# Reading a minibinder interface with a Bacillales protein

The starting design is an 86-residue minibinder that lays its second and third helices against its target, Group-specific protein from Bacillales. All structures here are predicted, and every change in binding is computed from them rather than measured.

Target sequence: MILLFSFPIIEANAQPKKCPVLSELKKTSIKDRKEVIEALNTLIPKTYGTGIDDFPDMYTKWNVVTAKPFPKTIGNKEEKNYFGMAKTFCGKEIAEKSWLVRLDFPKAPGADLAQGQIFLAKSKEKGWFVWFRYH

Starting binder: SGLTKEEQLEEFRERVLALLAEIEPLAAGLPPGYAGGVRQYQYGFDQFHNAMANDPEITDEELQSDMDFLEQLLENARAFVRAAAQ

Folding the sequences together gives this model.
Amino acid sequence: MILLFSFPIIEANAQPKKCPVLSELKKTSIKDRKEVIEALNTLIPKTYGTGIDDFPDMYTKWNVVTAKPFPKTIGNKEEKNYFGMAKTFCGKEIAEKSWLVRLDFPKAPGADLAQGQIFLAKSKEKGWFVWFRYH
Amino acid sequence: SGLTKEEQLEEFRERVLALLAEIEPLAAGLPPGYAGGVRQYQYGFDQFHNAMANDPEITDEELQSDMDFLEQLLENARAFVRAAAQ
């Protein structure tokens, strides 16, 4: 049995999204970037292909703009602001074990409106998963 | 600060709704993917607004930074939709 762990945690609700359990998360670093990029082949279709959007075809191709761990991302103000959002949602310790992934969707009608931002973490037992989708 | 967290978030919500009221009709006149993208910004706002509202430990500085960033993202979307509509 081959199990690719990809539980999407992006669904709209009236409460904050369910946060990862800190003790279940693995420490990661920029050395893991290739593994993250490979995981996106499963994670992006699951995150963006659920039918939440009216036009899921526009998410079938993507370019990775950013794939970096928080908070040691040495990046522009926007990337630091995404770290602030991650801290607001699930606290500093979860955010510090997480990654920012920013995507362009070339099939979408406009780069800035169609960019995706997702937060990833690695489960000790289940591998990489998305716990937040802003766009 | 003269406003409570709840009052700051309500004023923020009002500004976001005003931006969305400008954007949505313009996006509706564009190819359908634009309307889909705008709805995703609205979902993102709703999730983040709830997260700030329910965070008893958020500092005033963090709250203001989060609100400013979200508003900037939506202002960028407005500029993009306006340009596409012309």
């Amino acid at each position: 049995m081959i199990l690719l762990f990809s539980f999407p945690i992006i669904e709209a609700n009236a409460q904050p999204k369910k946060c990862p359990v800190l003790s279940e998360l693995k420490k990661t670093s920029i050395k893991d970037r290739k593994e993250v990029i490979e995981a996106l082949n499963t994670l992006i279709p699951k995150t963006y292909g659920t039918g939440i959007d009216d036009f899921p075809d526009m998410y079938t191709k993507w370019n990775v703009v950013t794939a970096k761990p928080f908070p040691k991302t040495i990046g522009n103000k926007e990337e630091k602001n995404y770290f602030g959002m991650a801290k607001t949602f699930c606290g500093k310790e979860i955010a510090e074990k997480s990654w920012l992934v920013r995507l362009d969707f070339p099939k979408a009608p406009g780069a800035d409106l169609a960019q995706g931002q997702i937060f990833l973490a690695k489960s000790k037992e289940k591998g990489w998963f998305v716990w937040f989708r802003y766009h | 600060s003269g406003l409570t967290k709840e009052e700051q978030l309500e004023e923020f919500r009002e500004r976001v709704l005003a931006l969305l009221a400008e954007i949505e009709p313009l996006a509706a006149g564009l190819p359908p993917g634009y309307a889909g993208g705008v709805r995703q910004y609205q979902y993102g706002f709703d999730q983040f607004h709830n997260a700030m509202a329910n965070d008893p430990e958020i500092t005033d500085e963090e709250l203001q930074s989060d609100m400013d960033f979200l508003e900037q993202l939506l202002e960028n979307a407005r500029a993009f939709v306006r340009a596409a509509a012309q």

Binder helix 2 runs from the target's loops around Phe55 and Pro109, past its C-terminal Tyr134 and His135, to its Phe89. Helix 3 covers target Met85 and reaches toward target Gly110. Each step makes replacements in the parent, the best design so far.

## Along helices 2 and 3

What does Q40E+L70V+L73M do to the starting design?

Prediction: Affinity is expected to fall sharply. In the parent, binder Gln40 hydrogen-bonds to target Asp53 and Arg133, while both leucines rest on target Tyr134. The variant cannot be placed reliably, so repulsion from Asp53 and disturbed packing are only possible explanations. The parent stays.

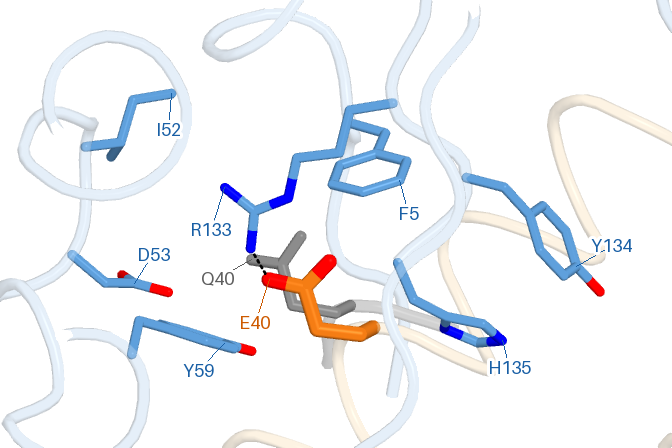
Q40E near target Asp53, Arg133 and His135, with the old side chain gray, the new one orange and target residues blue. These views use one predicted model apiece and draw its polar contacts as dashes; the text goes by what most predictions agree on, which may be fewer bonds.

How does A77F fare on helix 3?

Prediction: This is expected to be a much weaker binder, and it is dropped. Binder Ala77 only grazes target Leu113. There may be no room for a phenyl ring, though no dependable bound structure emerges to check.

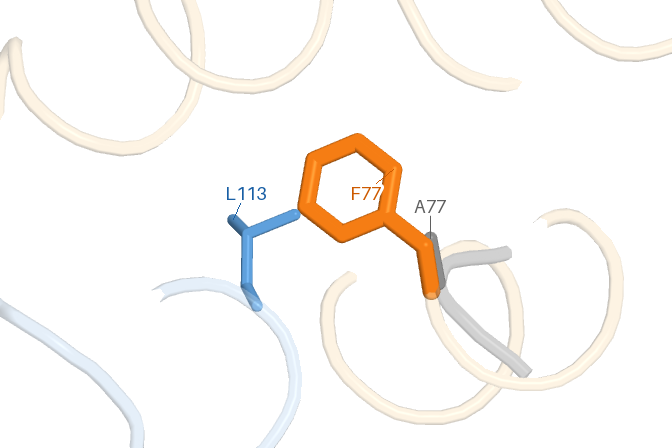
A77F overlaid on the parent's pose, beside target Leu113.

What about P32F+G33Y, at the start of helix 2?

Prediction: Computed affinity decreases steeply, so neither is kept. Binder Pro32 lies against target Phe55, and binder Gly33 brushes target Phe55, Met58 and Pro109. Adjacent aromatic rings could crowd this corner, but the variant's placement is uncertain.

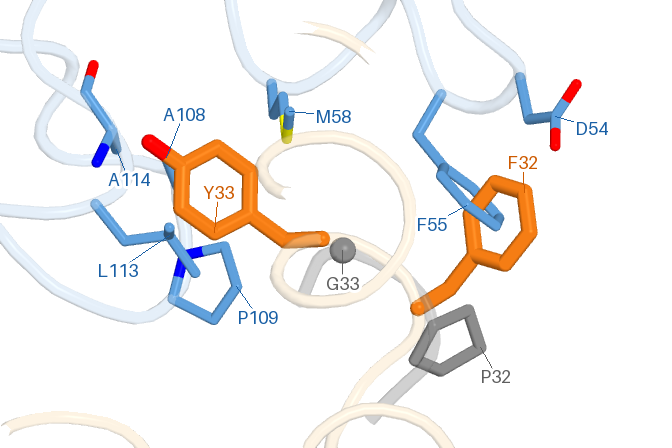
P32F+G33Y overlaid on the parent's pose, near target Phe55, Met58 and Pro109.

Does M52H matter at the other end of that helix?

Prediction: It is expected to reduce affinity greatly and is discarded. Binder Met52 makes only glancing contact with target Thr88, and the variant has no trustworthy pose. The contacts do not explain so large an effect.

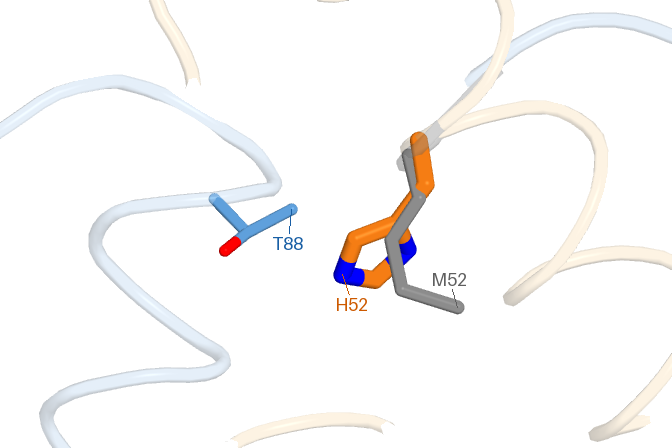
M52H overlaid on the parent's pose, beside target Thr88.

What follows from the nearby A51I+N54I?

Prediction: A far weaker binder is expected, leaving the parent in place. Binder Ala51 sits against target Phe89, whereas binder Asn54 has no lasting partner. Branched isoleucine may be too bulky at 51, but the pair gives no reliable complex and neither replacement is isolated.

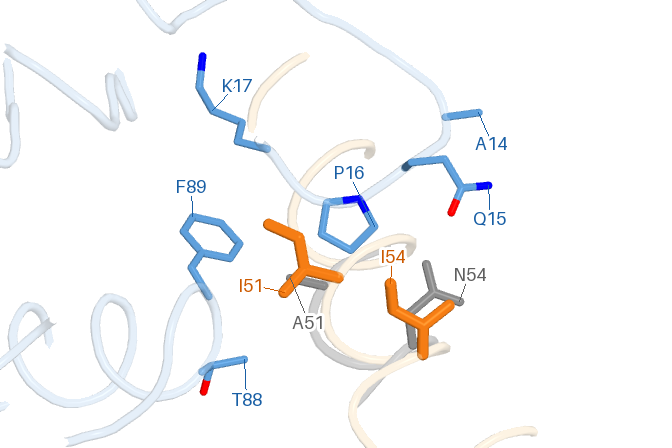
A51I+N54I overlaid on the parent's pose, near target Pro16, Thr88 and Phe89.

And P32Y+F48L+A51I?

Prediction: Modelled affinity again drops heavily, and the starting design remains the parent. The original residues touch target Phe55, Met85 and Phe89; where their replacements sit is unresolved. Sharing A51I with the previous step makes isoleucine a suspect, without proving it responsible.

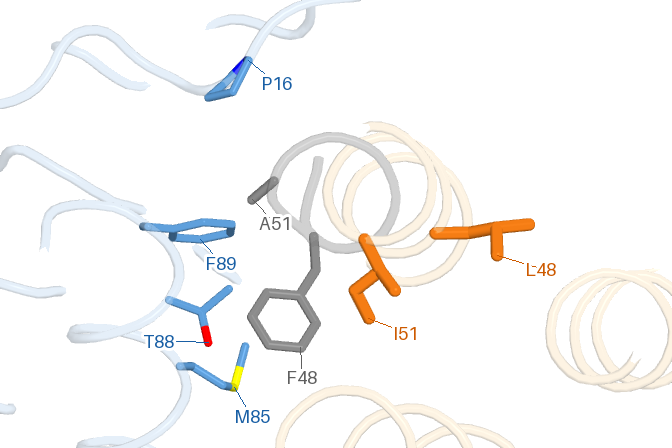
F48L and A51I overlaid on the parent's pose, near target Met85 and Phe89.

## Around the target's C-terminus

What happens with L70I?

Prediction: Expected affinity is essentially unchanged, so leucine stays. Binder Leu70 nestles against target Met85 and Tyr134, while isoleucine merely skims Tyr134. Some loosening here appears tolerable.

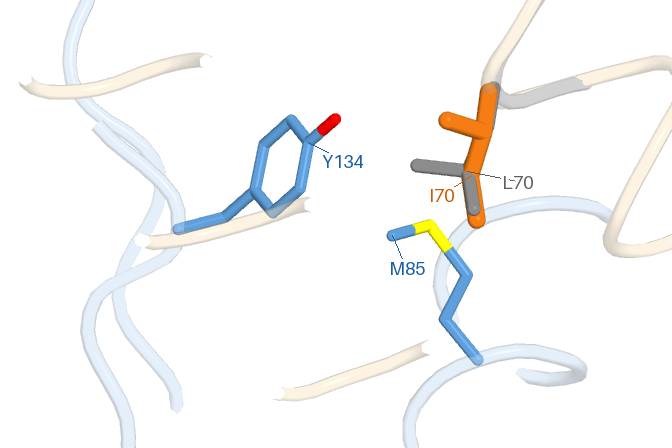
L70I beside target Met85 and Tyr134.

How does Q40R+G44E play out in the middle of helix 2?

Prediction: The pair is expected to enhance affinity greatly and becomes the new parent. Binder Gly44 hardly reaches target Tyr134, but Glu44 lies against Tyr134 and His135 and hydrogen-bonds to the latter's side chain and backbone. Binder Arg40 trades glutamine's hydrogen bonds for a salt bridge to target Asp53, despite approaching the like charge of target Arg133.

Elsewhere, binder Gln47 meets target Phe89 and binder Glu62 pairs with target Lys87, while binder Tyr41 leaves target Tyr134. Filling the space over glycine with a hydrogen-bonding side chain plausibly helps, though the replacements are not tested singly.

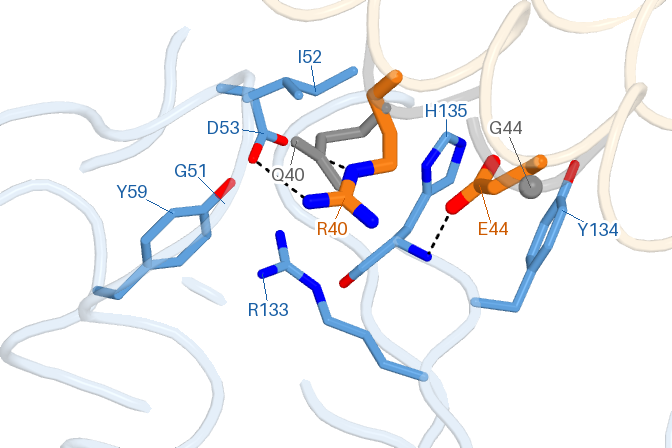
Q40R+G44E among target Asp53, Arg133, Tyr134 and His135.

## The nonpolar patches at target Phe55 and Met85

What does G33V do?

Prediction: Computed affinity increases, and valine is carried forward. Where glycine offered only fleeting contact, binder Val33 fits against target Phe55, Met58, Pro109 and Leu113. A compact hydrophobic group seems to suit this hollow. The earlier tyrosine may have been too large, although it came with P32F.

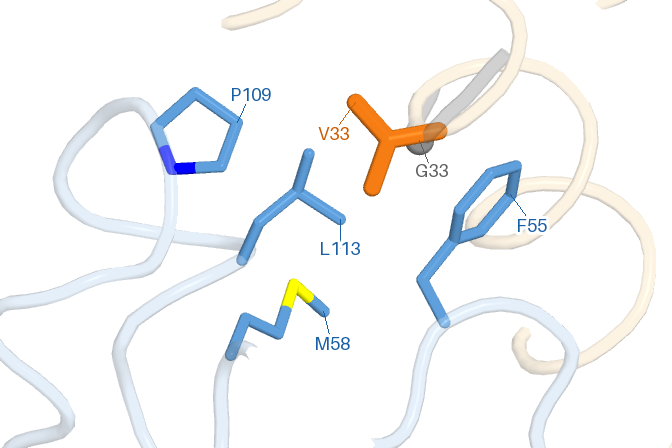
G33V among target Phe55, Met58, Pro109 and Leu113.

What comes of F48L+D66L+L73N, spanning both helices?

Prediction: This is expected to be a stronger binder, and all three replacements enter the parent. Binder Leu48 keeps phenylalanine's contacts with target Met85 and Phe89, gives up Thr88, and reaches Phe132 and Tyr134. Binder Leu66 exchanges aspartate's hydrogen bond to target Thr88 for packing along target Asn81, Gly84 and Met85. Binder Asn73 hydrogen-bonds to target Tyr134, which leucine simply leaned on.

Binder Asp55 now bonds to target Thr88, and binder Ser65 to target Asn81, while binder Val33 loses target Leu113. Polar and nonpolar groups seem better matched overall, but no single replacement can take the credit.

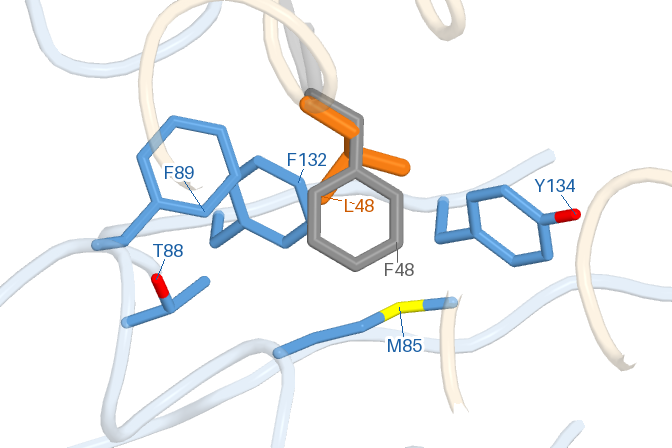
F48L among target Met85, Phe89, Phe132 and Tyr134.

## The edges of the interface

Where does P32D+D46P+F80D lead?

Prediction: Modelled affinity stays about level, and the parent is retained. Binder Asp32 still touches target Phe55, and position 46 remains unengaged. Binder Asp80 swaps the ring's packing on target Pro109 and Ala111 for hydrogen bonds to the backbone of target Ala111 and Asp112. These may offset the salt bridges lost by binder Arg39 and Arg40.

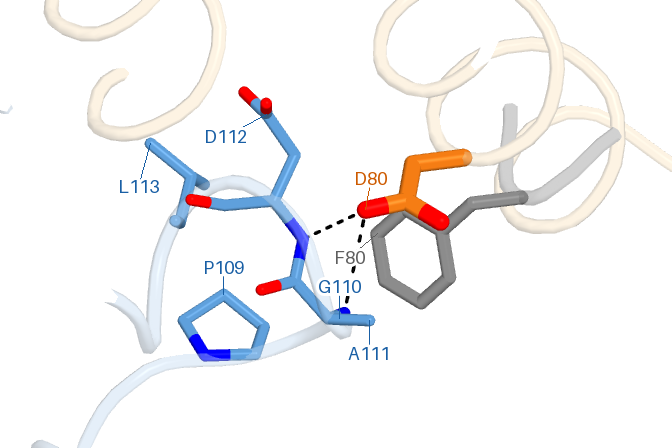
F80D beside the target stretch from Pro109 to Leu113.

What is the effect of R39Y+D46A+F69A?

Prediction: The set is expected to reduce affinity and is left behind. Binder Tyr39 stays against target Phe5 and Asp53 but cannot form arginine's salt bridge. Binder Phe69 spans target Glu78, Asn81, Tyr82 and Met85, whereas alanine reaches only Asn81. New contacts, including binder Ala46 with target Ile10, apparently fail to compensate.

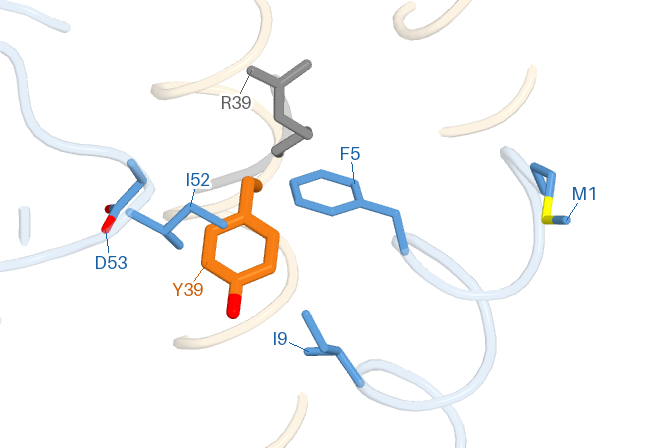
R39Y near target Phe5, Ile52 and Asp53.

How about P32V+Y43S?

Prediction: No real change in affinity is expected, and neither is adopted. Binder Val32 takes over proline's contact with target Phe55. In this parent, position 43 has no persistent partner as tyrosine or serine, which may explain its tolerance.

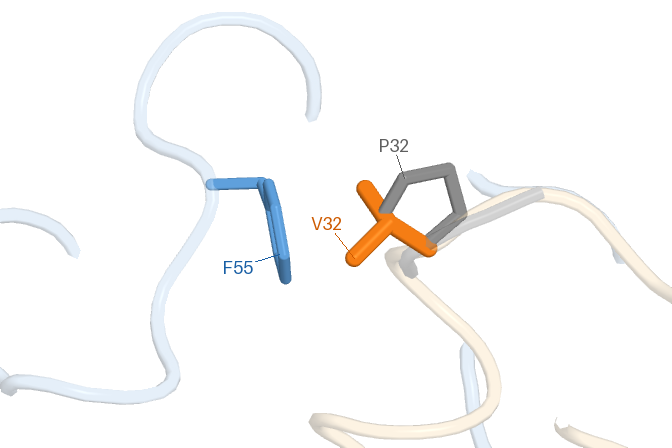
P32V beside target Phe55.

What does P32Y+D55K bring?

Prediction: A large decrease in computed affinity rules the pair out. Binder Tyr32 still meets target Phe55. In the binder's loop, Lys55 loses aspartate's hydrogen bond to target Thr88 and bonds to the backbone of target Lys87 instead. Positive charge near that lysine may be unfavorable, or tyrosine too bulky; the contacts do not settle it.

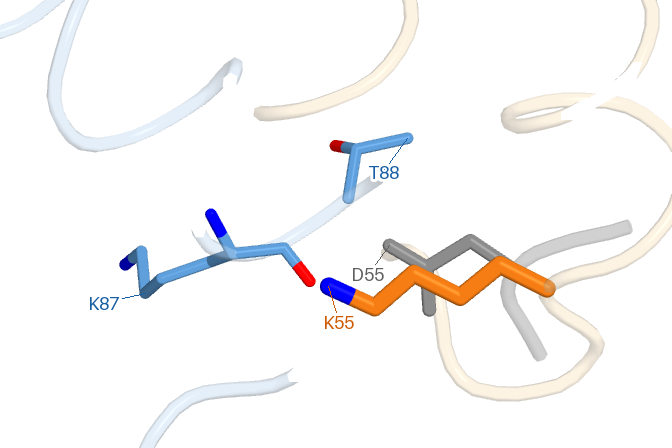
D55K beside target Lys87 and Thr88.

Does Q42R, on helix 2, change anything?

Prediction: Expected affinity holds roughly steady, and glutamine remains. Neither side chain engages the target consistently, so the added charge probably has little to act on.

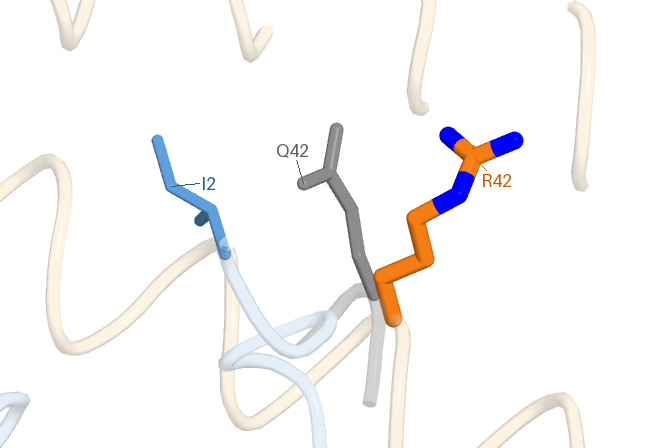
Q42R with target Ile2.

## The target's Met85 helix and acidic residues

How does A51E+F69M+L70V compare with the parent?

Prediction: It is expected to bind much more weakly and is set aside. Binder Ala51, Phe69 and Leu70 together cover the target helix from Glu78 to Phe89. No credible pose is found for the variant, but putting a charge against target Phe89 while trimming nearby packing could be costly.

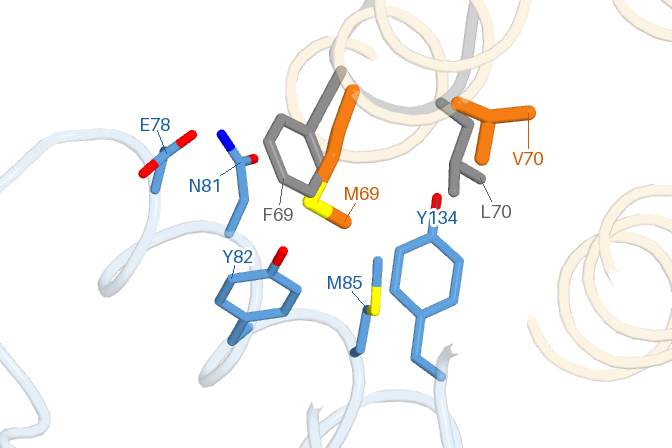
F69M and L70V overlaid on the parent's pose, near target Tyr82, Met85 and Tyr134.

What results from R39A+L66F+F69L?

Prediction: Modelled affinity decreases, so the parent stands. Binder Ala39 loses the salt bridge to target Asp53. Binder Phe66 adds contact with target Thr88, but binder Leu69 leaves that helix for target Tyr134, and the whole binder shifts. As with R39Y+D46A+F69A, binder Arg39 and Phe69 disappear together, so either could account for the decline.

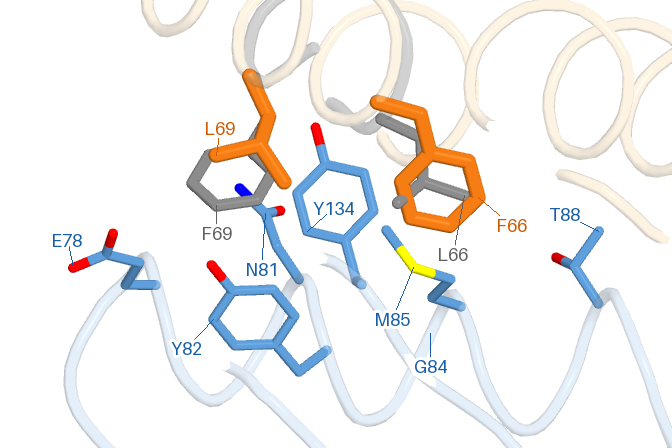
L66F and F69L near target Asn81, Met85, Thr88 and Tyr134.

What does R40Q+Y41R do on helix 2?

Prediction: Affinity is expected to be about the same, and the parent is kept. Binder Gln40 rests on target Ile52, giving up both arginine's salt bridge, now with target Asp54, and its proximity to the positive target Arg133. Binder Arg41 forms a salt bridge with target Asp112, where tyrosine made a hydrogen bond. The changes may balance, and arginine at 40 looks replaceable in this setting.

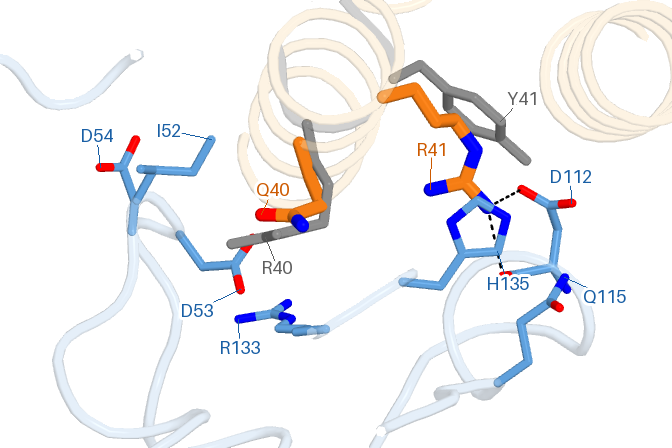
R40Q+Y41R near target Ile52, Asp54, Asp112 and Arg133.

## The interface as a whole

The top-ranked design carries G33V+Q40R+G44E+F48L+D66L+L73N. Its interface is confidently modelled, and it is expected to be a much stronger binder than the start.

Final binder: SGLTKEEQLEEFRERVLALLAEIEPLAAGLPPVYAGGVRRYQYEFDQLHNAMANDPEITDEELQSLMDFLEQNLENARAFVRAAAQ

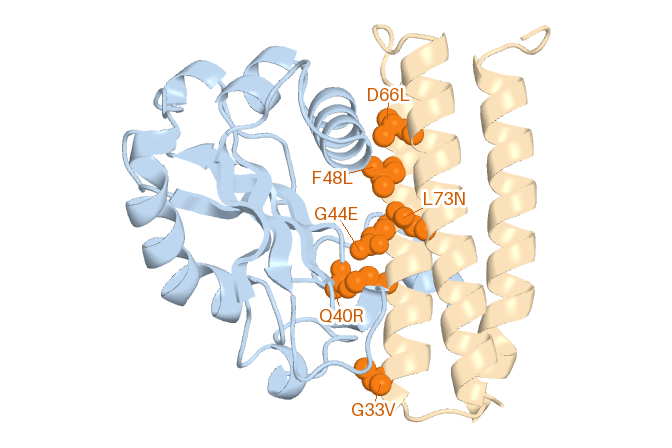
The final complex, with the target pale blue, the binder pale orange and side chains that differ from the start as orange spheres.

The predictions favor modestly sized hydrophobic side chains on the target's nonpolar patches. Binder Val33, against target Phe55 and Met58, is the clearest case because it is tested alone. Around target Met85 and Phe89, the favored binder set is Leu48, a small Ala51, Leu66, an aromatic Phe69, and leucine or isoleucine at 70.

They also favor polar partners around that packing: binder Glu44 for target His135, binder Asn73 for target Tyr134, binder Asp55 for target Thr88, and positive charge, such as binder Arg39, near target Asp53 and Asp54. These preferences rest on combined replacements. Binder positions 42, 43 and 46 appear more forgiving.

The predictions argue against aromatic rings at binder positions 32, 33 and 77, bulk or charge at 51, histidine at 52, lysine at 55, and removing Arg39 and Phe69 together. Glutamate at 40 and valine at 70 are also suspect. Only A77F and M52H are isolated among these, so the others are best treated as cautions drawn from combinations.